The target is SH3 domain-binding glutamic acid-rich-like protein, from Digenea.

Target sequence: MVQTVLSSDLAISKQNCSPMCDLRLFVSSISGNPAVKNKQQYVINLLTALKISFKTEDISQDEGAKKFMCDSLRALGKNAVAPQLFFGDEYIGGYDELMEANENEALSDFLRVPIDRTPVSFGAA

Starting minibinder sequence: SGALDALEDLENYDIPPAANIPIYPLAFKLKKAMKAGGDAAKKKIKAIKKALKPATEDLIKEAEKDPDKYKDVIKKAKDLLKEINK

Predicted structure:
Amino acid sequence: MVQTVLSSDLAISKQNCSPMCDLRLFVSSISGNPAVKNKQQYVINLLTALKISFKTEDISQDEGAKKFMCDSLRALGKNAVAPQLFFGDEYIGGYDELMEANENEALSDFLRVPIDRTPVSFGAA
Amino acid sequence: SGALDALEDLENYDIPPAANIPIYPLAFKLKKAMKAGGDAAKKKIKAIKKALKPATEDLIKEAEKDPDKYKDVIKKAKDLLKEINK
């Protein structure tokens, strides 16, 4: 169940990244935890709806991406659990940090990218 | 607390991807408001529940497009509506 849904959703995110994209979303396409899977899907949906370019790094399929994410988060004293966002090699935050930035209308600063202000309802509760 | 419990239970299921954008910001806000407590939090919780109702109704509508796949999600979302409406 978890594996099938995540795989089909990830295909859309690969088409949203230009060759010069520095924003990186680390996910695990094979997750036994539905909450992790749902959070990853929410992040993908949010970035896609905002027309933000990003590259997806799948830690279940790419051992280099897994090692990079795990080493980076361990150095910061954090749990290495997807989803996680990096700008280049710099860690910028996970799901909770993204949600805080969204609630505070500070996503552009958080993600280090300009955001098109499309009239959508998320973040404007 | 009943709405939060129902919402946390719902988050443990695969929901239709099209429906998760309105649900998850409201779930995040509800969890924060219930941790904060107090009279200001009570007003915020009421407003969040008011917004959560149509978002949950939309989730059910999306889930019913493939009811065999989302049978449990539909049930849990209806439980959430019951808690919101009390």

Every structure and every effect on binding described here is a computed prediction, not a measurement.

What happens with histidine in place of the binder's Lys69? This lysine sits in helix 4 and has no lasting contact with the target. The edit is predicted to leave binding about the same, so the starting design remains the reference, the design each new edit is made on and compared with. His69 does not engage the target either. Elsewhere, binder Phe28 gains contact with target Glu103, while binder Asp14 loses its salt bridge to target Lys37.

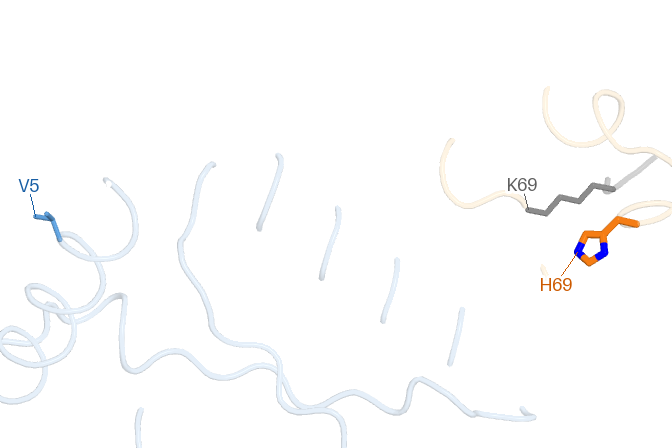
Histidine (orange) in place of binder Lys69 (gray), with target Val5 in blue. These views use one predicted model apiece and draw its polar contacts as dashes; a bond that most other predictions lack is treated as absent in the text.

What about phenylalanine in place of Tyr24, in the binder's helix 2? The tyrosine lies against target Asn38 and Tyr42 and forms a hydrogen bond with Asn38. This edit is predicted to strengthen binding greatly, and the variant becomes the reference. Phe24 rests on the same residues without the hydrogen bond. A hydroxyl must give up water to enter an interface, and here the bond it makes probably fails to repay that cost.

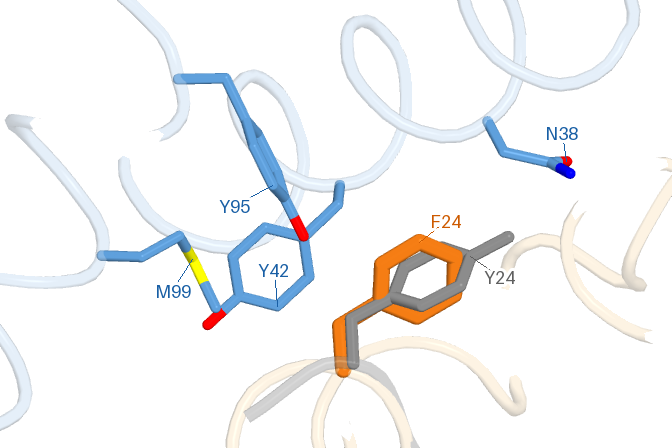
Phenylalanine in place of binder Tyr24, with target Asn38, Tyr42, Tyr95 and Met99.

Does the length of an acidic side chain matter? This round puts glutamate in place of Asp14, a binder loop residue that forms a salt bridge with target Lys37. The edit is expected to help, and it is carried forward. Glu14 makes the same salt bridge, so the gain involves no new partner. Its extra methylene may let the charges meet with less strain.

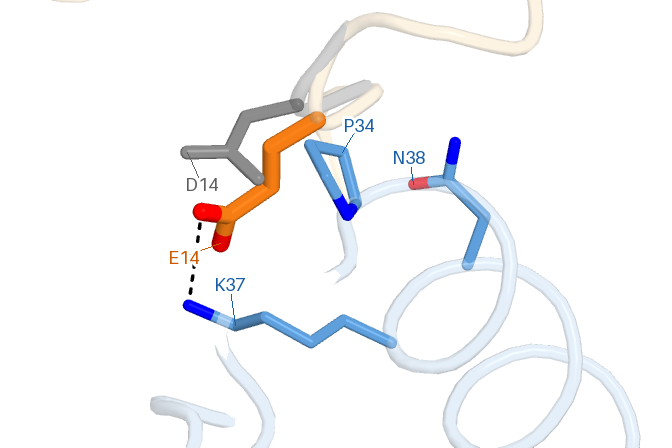
Glutamate in place of binder Asp14, with the old binder laid onto the new pose beside target Pro34, Lys37 and Asn38.

How does the binder's loop respond to tryptophan in place of Tyr13? The tyrosine forms a backbone hydrogen bond with target Asn38. Binding is predicted to weaken sharply, and the reference stands. Trp13 keeps that bond, binder Glu11 gains a salt bridge to target Lys39, and binder Lys32 settles against target Glu100. However, binder Ile15 loses both its backbone hydrogen bond and its packing with Asn38, which suggests that the bulky ring shifts the loop.

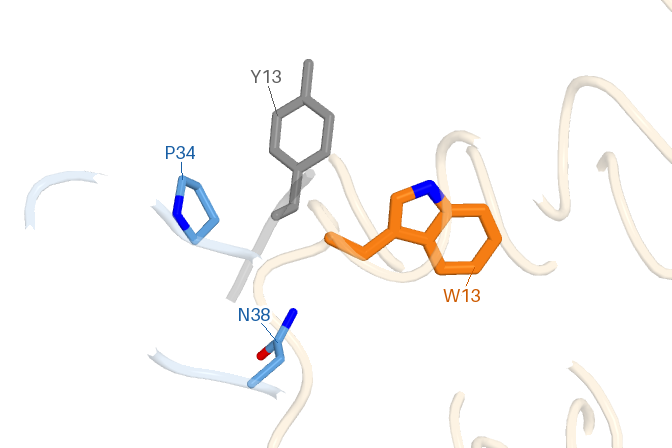
Tryptophan in place of binder Tyr13, with target Pro34 and Asn38.

With Glu14 now in the binder, what does tyrosine in place of Phe24 do? The phenylalanine rests on target Asn38 and Tyr42. Restoring the hydroxyl is expected to hurt a great deal, so Phe24 stays. The hydrogen bond to Asn38 returns, and binder Ile15 stops packing against that residue. This mirrors the earlier round at this position and supports the idea that the site prefers a nonpolar ring.

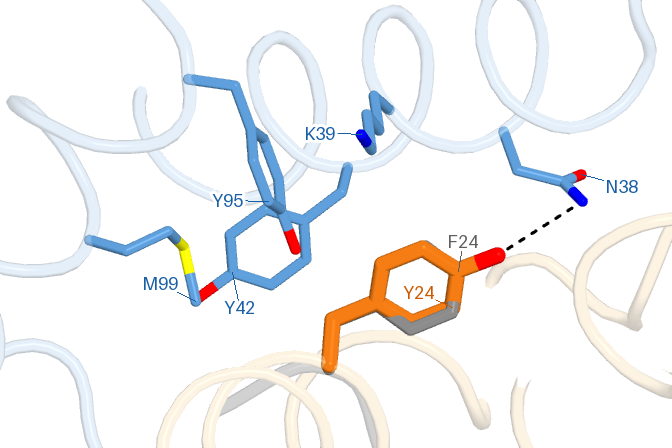
Tyrosine in place of binder Phe24, with target Asn38, Lys39, Tyr42, Tyr95 and Met99.

What follows from alanine in place of Pro17, in the binder's helix 2? The proline touches target Gln41 and has a backbone hydrogen bond with target Asn45. Predicted binding hardly moves, and the reference keeps its proline. Ala17 makes the same contacts, so the proline ring itself seems dispensable.

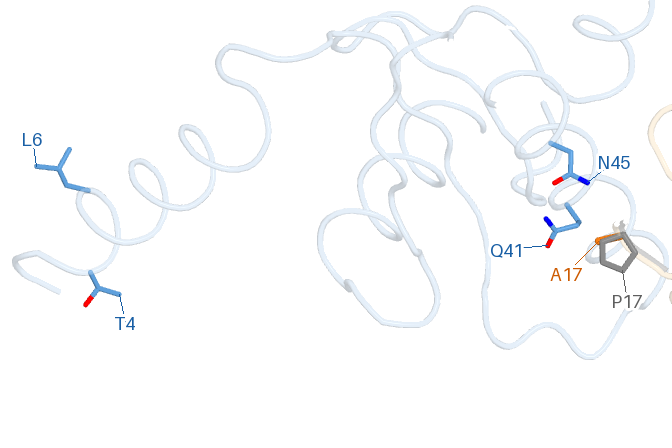
Alanine in place of binder Pro17, with target Thr4, Leu6, Gln41 and Asn45.

Further along that helix, how does tyrosine fare in place of the binder's Leu26? The leucine leans on Gly123, in the loop at the target's C-terminus. The edit is predicted to diminish binding severely and is set aside. Tyr26 only grazes target Phe122 and Gly123, and binder Ile15 loses its packing on target Asn38. Glycine offers only backbone as a surface, and a long, rigid ring may fit against it less well than leucine does.

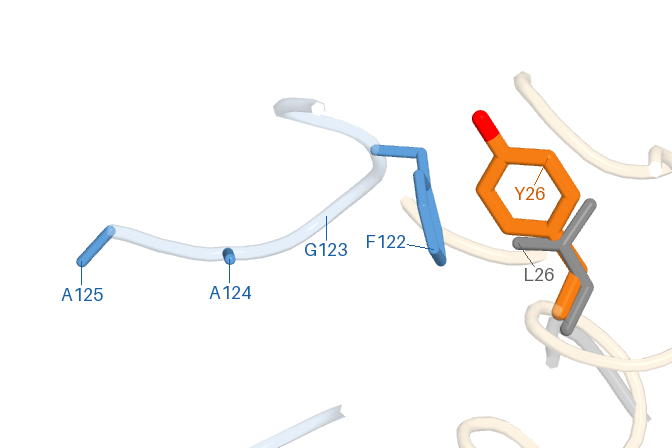
Tyrosine in place of binder Leu26, with target Phe122, Gly123, Ala124 and Ala125.

And asparagine in place of the binder's Pro17? The starting point is again a proline against target Gln41, with a backbone hydrogen bond to target Asn45. This time the edit is predicted to weaken binding greatly, and Pro17 remains. The variant cannot be placed on the target with confidence, so its contacts offer no explanation. Since alanine is tolerated, the trouble probably lies in asparagine's polarity or shape rather than in losing the ring.

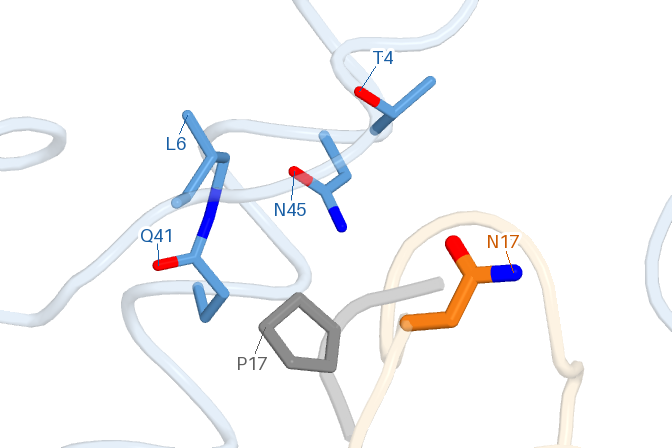
Asparagine in place of binder Pro17, with the variant laid onto the earlier design's pose near target Thr4, Leu6, Gln41 and Asn45.

What if the binder takes glutamine in place of Tyr13 together with leucine in place of Ile21? In the loop, Tyr13 has its backbone hydrogen bond with target Asn38, while in helix 2, Ile21 meets target Tyr42, Asn45 and Phe122. The pair is predicted to boost binding, and both edits enter the reference. Gln13 keeps the backbone bond. Leu21 holds on to Tyr42 and Asn45 but trades Phe122 for target Leu46. Leucine may sit more snugly on the target helix, though neither edit can be credited alone.

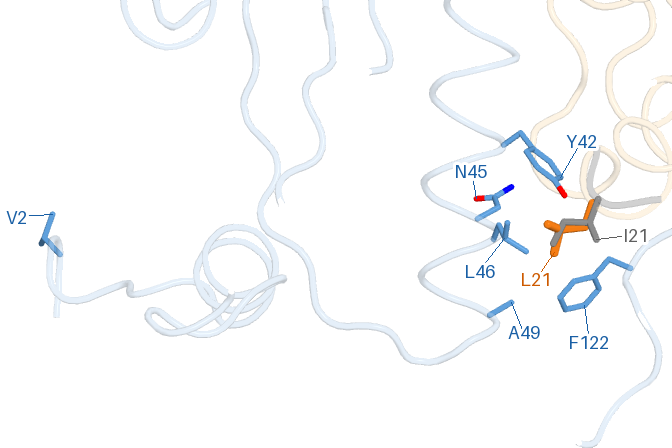
Leucine in place of binder Ile21, with target Val2, Tyr42, Asn45, Leu46, Ala49 and Phe122.

What does isoleucine do in place of the binder's new Gln13? The glutamine's link to the target is the backbone hydrogen bond with Asn38. The edit is expected neither to help nor to hurt appreciably, so Gln13 is retained. Ile13 preserves the bond, as one might expect of a main-chain contact. Binder Ile15 loses its packing on Asn38 here too, a sign that this loss alone need not be costly.

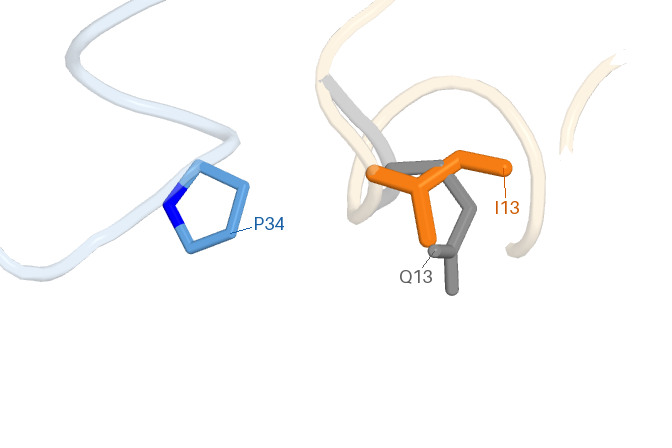
Isoleucine in place of binder Gln13, with target Pro34.

How do tyrosine in place of Phe24 and asparagine in place of Lys32 act together in the binder's helix 2? Phe24 lies on target Asn38 and Tyr42, and Lys32 forms salt bridges with target Glu100 and Glu103. The combination is predicted to diminish binding steeply, and neither edit is kept. Tyr24 regains the hydrogen bond to Asn38, binder Ile15 loses its packing there, and Asn32 scarcely reaches the glutamates. Removing the charge may contribute, but Tyr24 alone brings a large predicted loss in an earlier round, so Asn32's share is unknown.

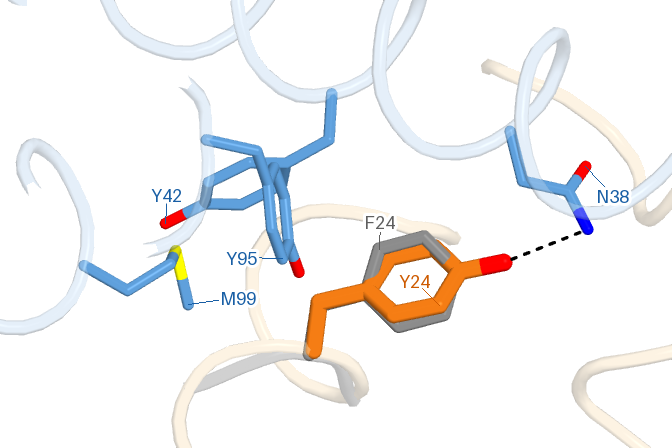
Tyrosine in place of binder Phe24, with target Asn38, Tyr42, Tyr95 and Met99.

What if tyrosine in place of Phe24 comes instead with glutamine in place of Asn20? On the binder's helix 2, Asn20 touches target Tyr42 and hydrogen-bonds to target Asn45, while Phe24 covers target Asn38 and Tyr42. These edits are expected to hurt badly, leaving the reference as it is. Gln20 now touches target Gln41 and bonds to the backbone of Tyr42, and Tyr24 again bonds to Asn38. Binder Ile15 loses its backbone bond and packing with Asn38, and binder Pro17 comes away from Gln41. The new bonds seem to come at their neighbours' expense, although the effect of Gln20 cannot be separated out.

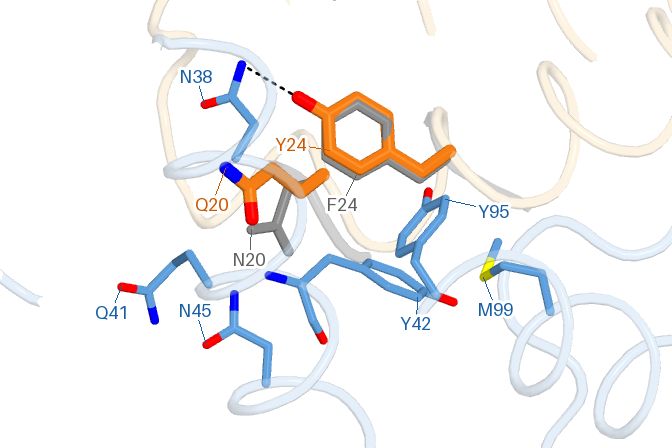
Tyrosine in place of binder Phe24 and glutamine in place of binder Asn20, with target Asn38, Gln41, Tyr42, Asn45, Tyr95 and Met99.

How does a ring with no hydroxyl behave at binder position 26? This round tries phenylalanine in place of Leu26, which rests on target Gly123. A large weakening of binding is predicted, and the leucine stays. Phe26 finds no stable contact with the target, and binder Ile15 again loses its packing on target Asn38. With tyrosine and phenylalanine faring alike, the aromatic shape is a likelier cause than the hydroxyl.

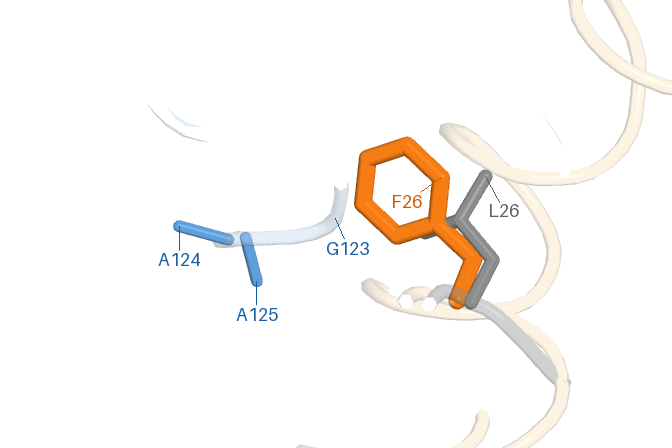
Phenylalanine in place of binder Leu26, with target Gly123, Ala124 and Ala125.

What about methionine in place of Ile15 itself? This binder loop residue both packs against target Asn38 and shares a backbone hydrogen bond with it. The edit is predicted to diminish binding and is not adopted. Met15 keeps both interactions, so the contacts do not explain the result. Possibly the branched isoleucine holds the loop steadier than a flexible methionine can.

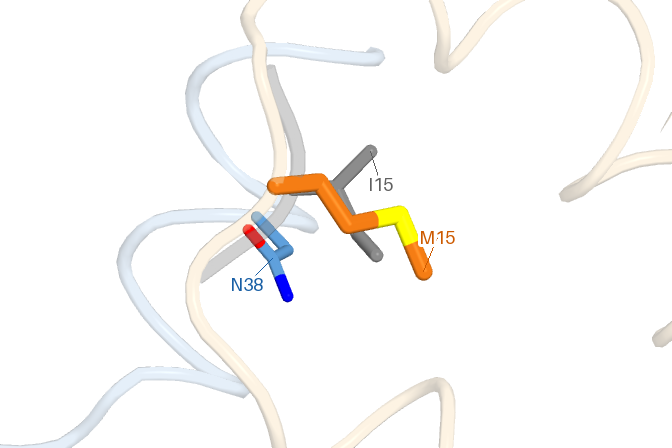
Methionine in place of binder Ile15, with target Asn38.

What comes of phenylalanine in place of the binder's Leu21? The leucine nestles among target Tyr42, Asn45 and Leu46. This edit is expected to hurt, so the reference keeps Leu21. Phe21 merely brushes Tyr42, and the neighbouring binder Asn20 loses its hydrogen bond to Asn45. The ring appears too large for a spot that accepts leucine or isoleucine.

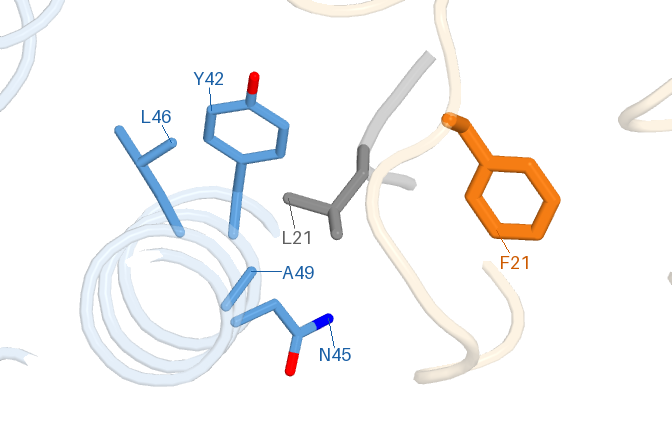
Phenylalanine in place of binder Leu21, with target Tyr42, Asn45, Leu46 and Ala49.

How does tyrosine do in place of the binder's Lys32? The lysine pairs its positive charge with target Glu100 and Glu103. Binding is predicted to weaken, and the edit is dropped. Tyr32 makes no persistent contact with the target. Because this edit comes alone, it is clearer evidence that the acidic patch favors a positive partner.

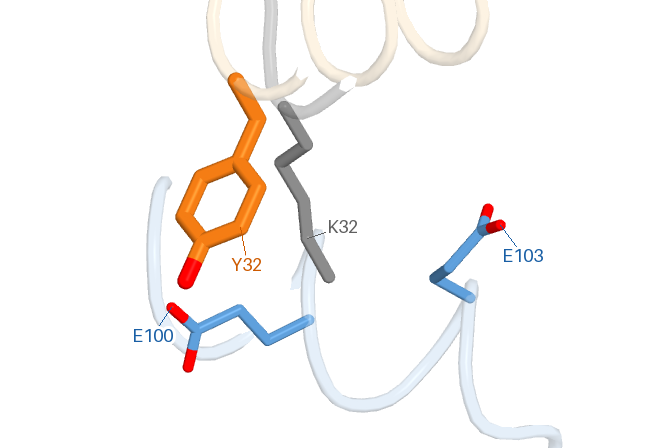
Tyrosine in place of binder Lys32, with target Glu100 and Glu103.

What happens with glutamine in place of the binder's Glu14 and leucine in place of its Lys29? Glu14 forms the loop's salt bridge to target Lys37, and Lys29, in helix 2, lies against target Glu103. Together the edits are predicted to diminish binding greatly, and the reference is unchanged. Gln14 only skims target Pro34, Lys37 and Asn38, while Leu29 touches Glu103 and adds target Phe122. The lost salt bridge is a plausible cause, but so is removing a positive charge beside the acidic patch, and this round cannot tell them apart.

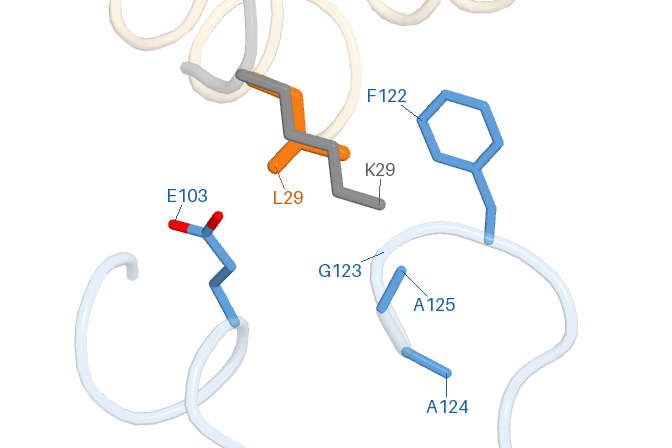
Leucine in place of binder Lys29, with target Glu103, Phe122, Gly123, Ala124 and Ala125.

The best design overall carries glutamine in place of Tyr13, glutamate in place of Asp14, leucine in place of Ile21 and phenylalanine in place of Tyr24. It is predicted to bind far more strongly than the starting design, and its interface is modelled with confidence.

Final sequence: SGALDALEDLENQEIPPAANLPIFPLAFKLKKAMKAGGDAAKKKIKAIKKALKPATEDLIKEAEKDPDKYKDVIKKAKDLLKEINK

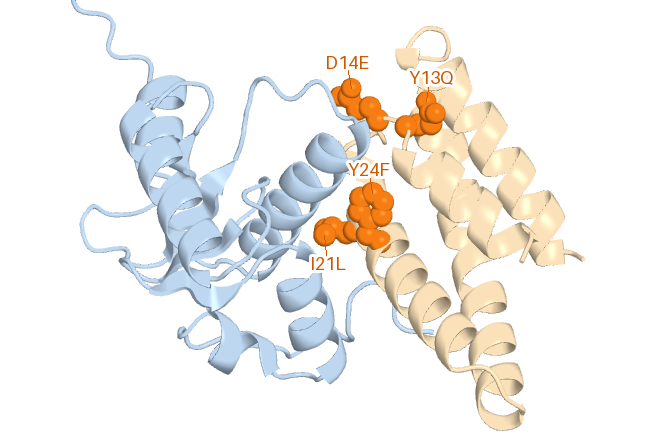
The whole final complex, with the target in pale blue, the binder in pale orange and the side chains that differ from the start as orange spheres.

So what does this target want from a binder? Along the target helix bearing Asn38, Tyr42, Asn45 and Leu46, the predictions favor closely fitted nonpolar side chains. The clearest case is phenylalanine at binder position 24, joined by an aliphatic residue such as leucine at 21 and a compact proline or alanine at 17. Binder Asn20 adds a hydrogen bond to Asn45. Binder Pro25 and Phe28 extend the surface to target Met99, though neither is tested by an edit.

Around target Asn38, the favored design makes backbone hydrogen bonds through binder positions 11, 13 and 15, with glutamine or isoleucine acceptable at 13 and isoleucine preferred to methionine at 15. At the ends of the interface, the predictions favor complementary charges: glutamate at binder position 14 for target Lys37, and lysine at 32 for target Glu100 and Glu103. Against target Gly123, they favor leucine at binder position 26.

The predictions argue against a hydroxyl on the ring at binder position 24, asparagine at 17, tryptophan at 13, and the aromatic rings tried at 21, 26 and 32. On this surface, they reward matching shape and charge more than added bulk or an extra hydrogen bond.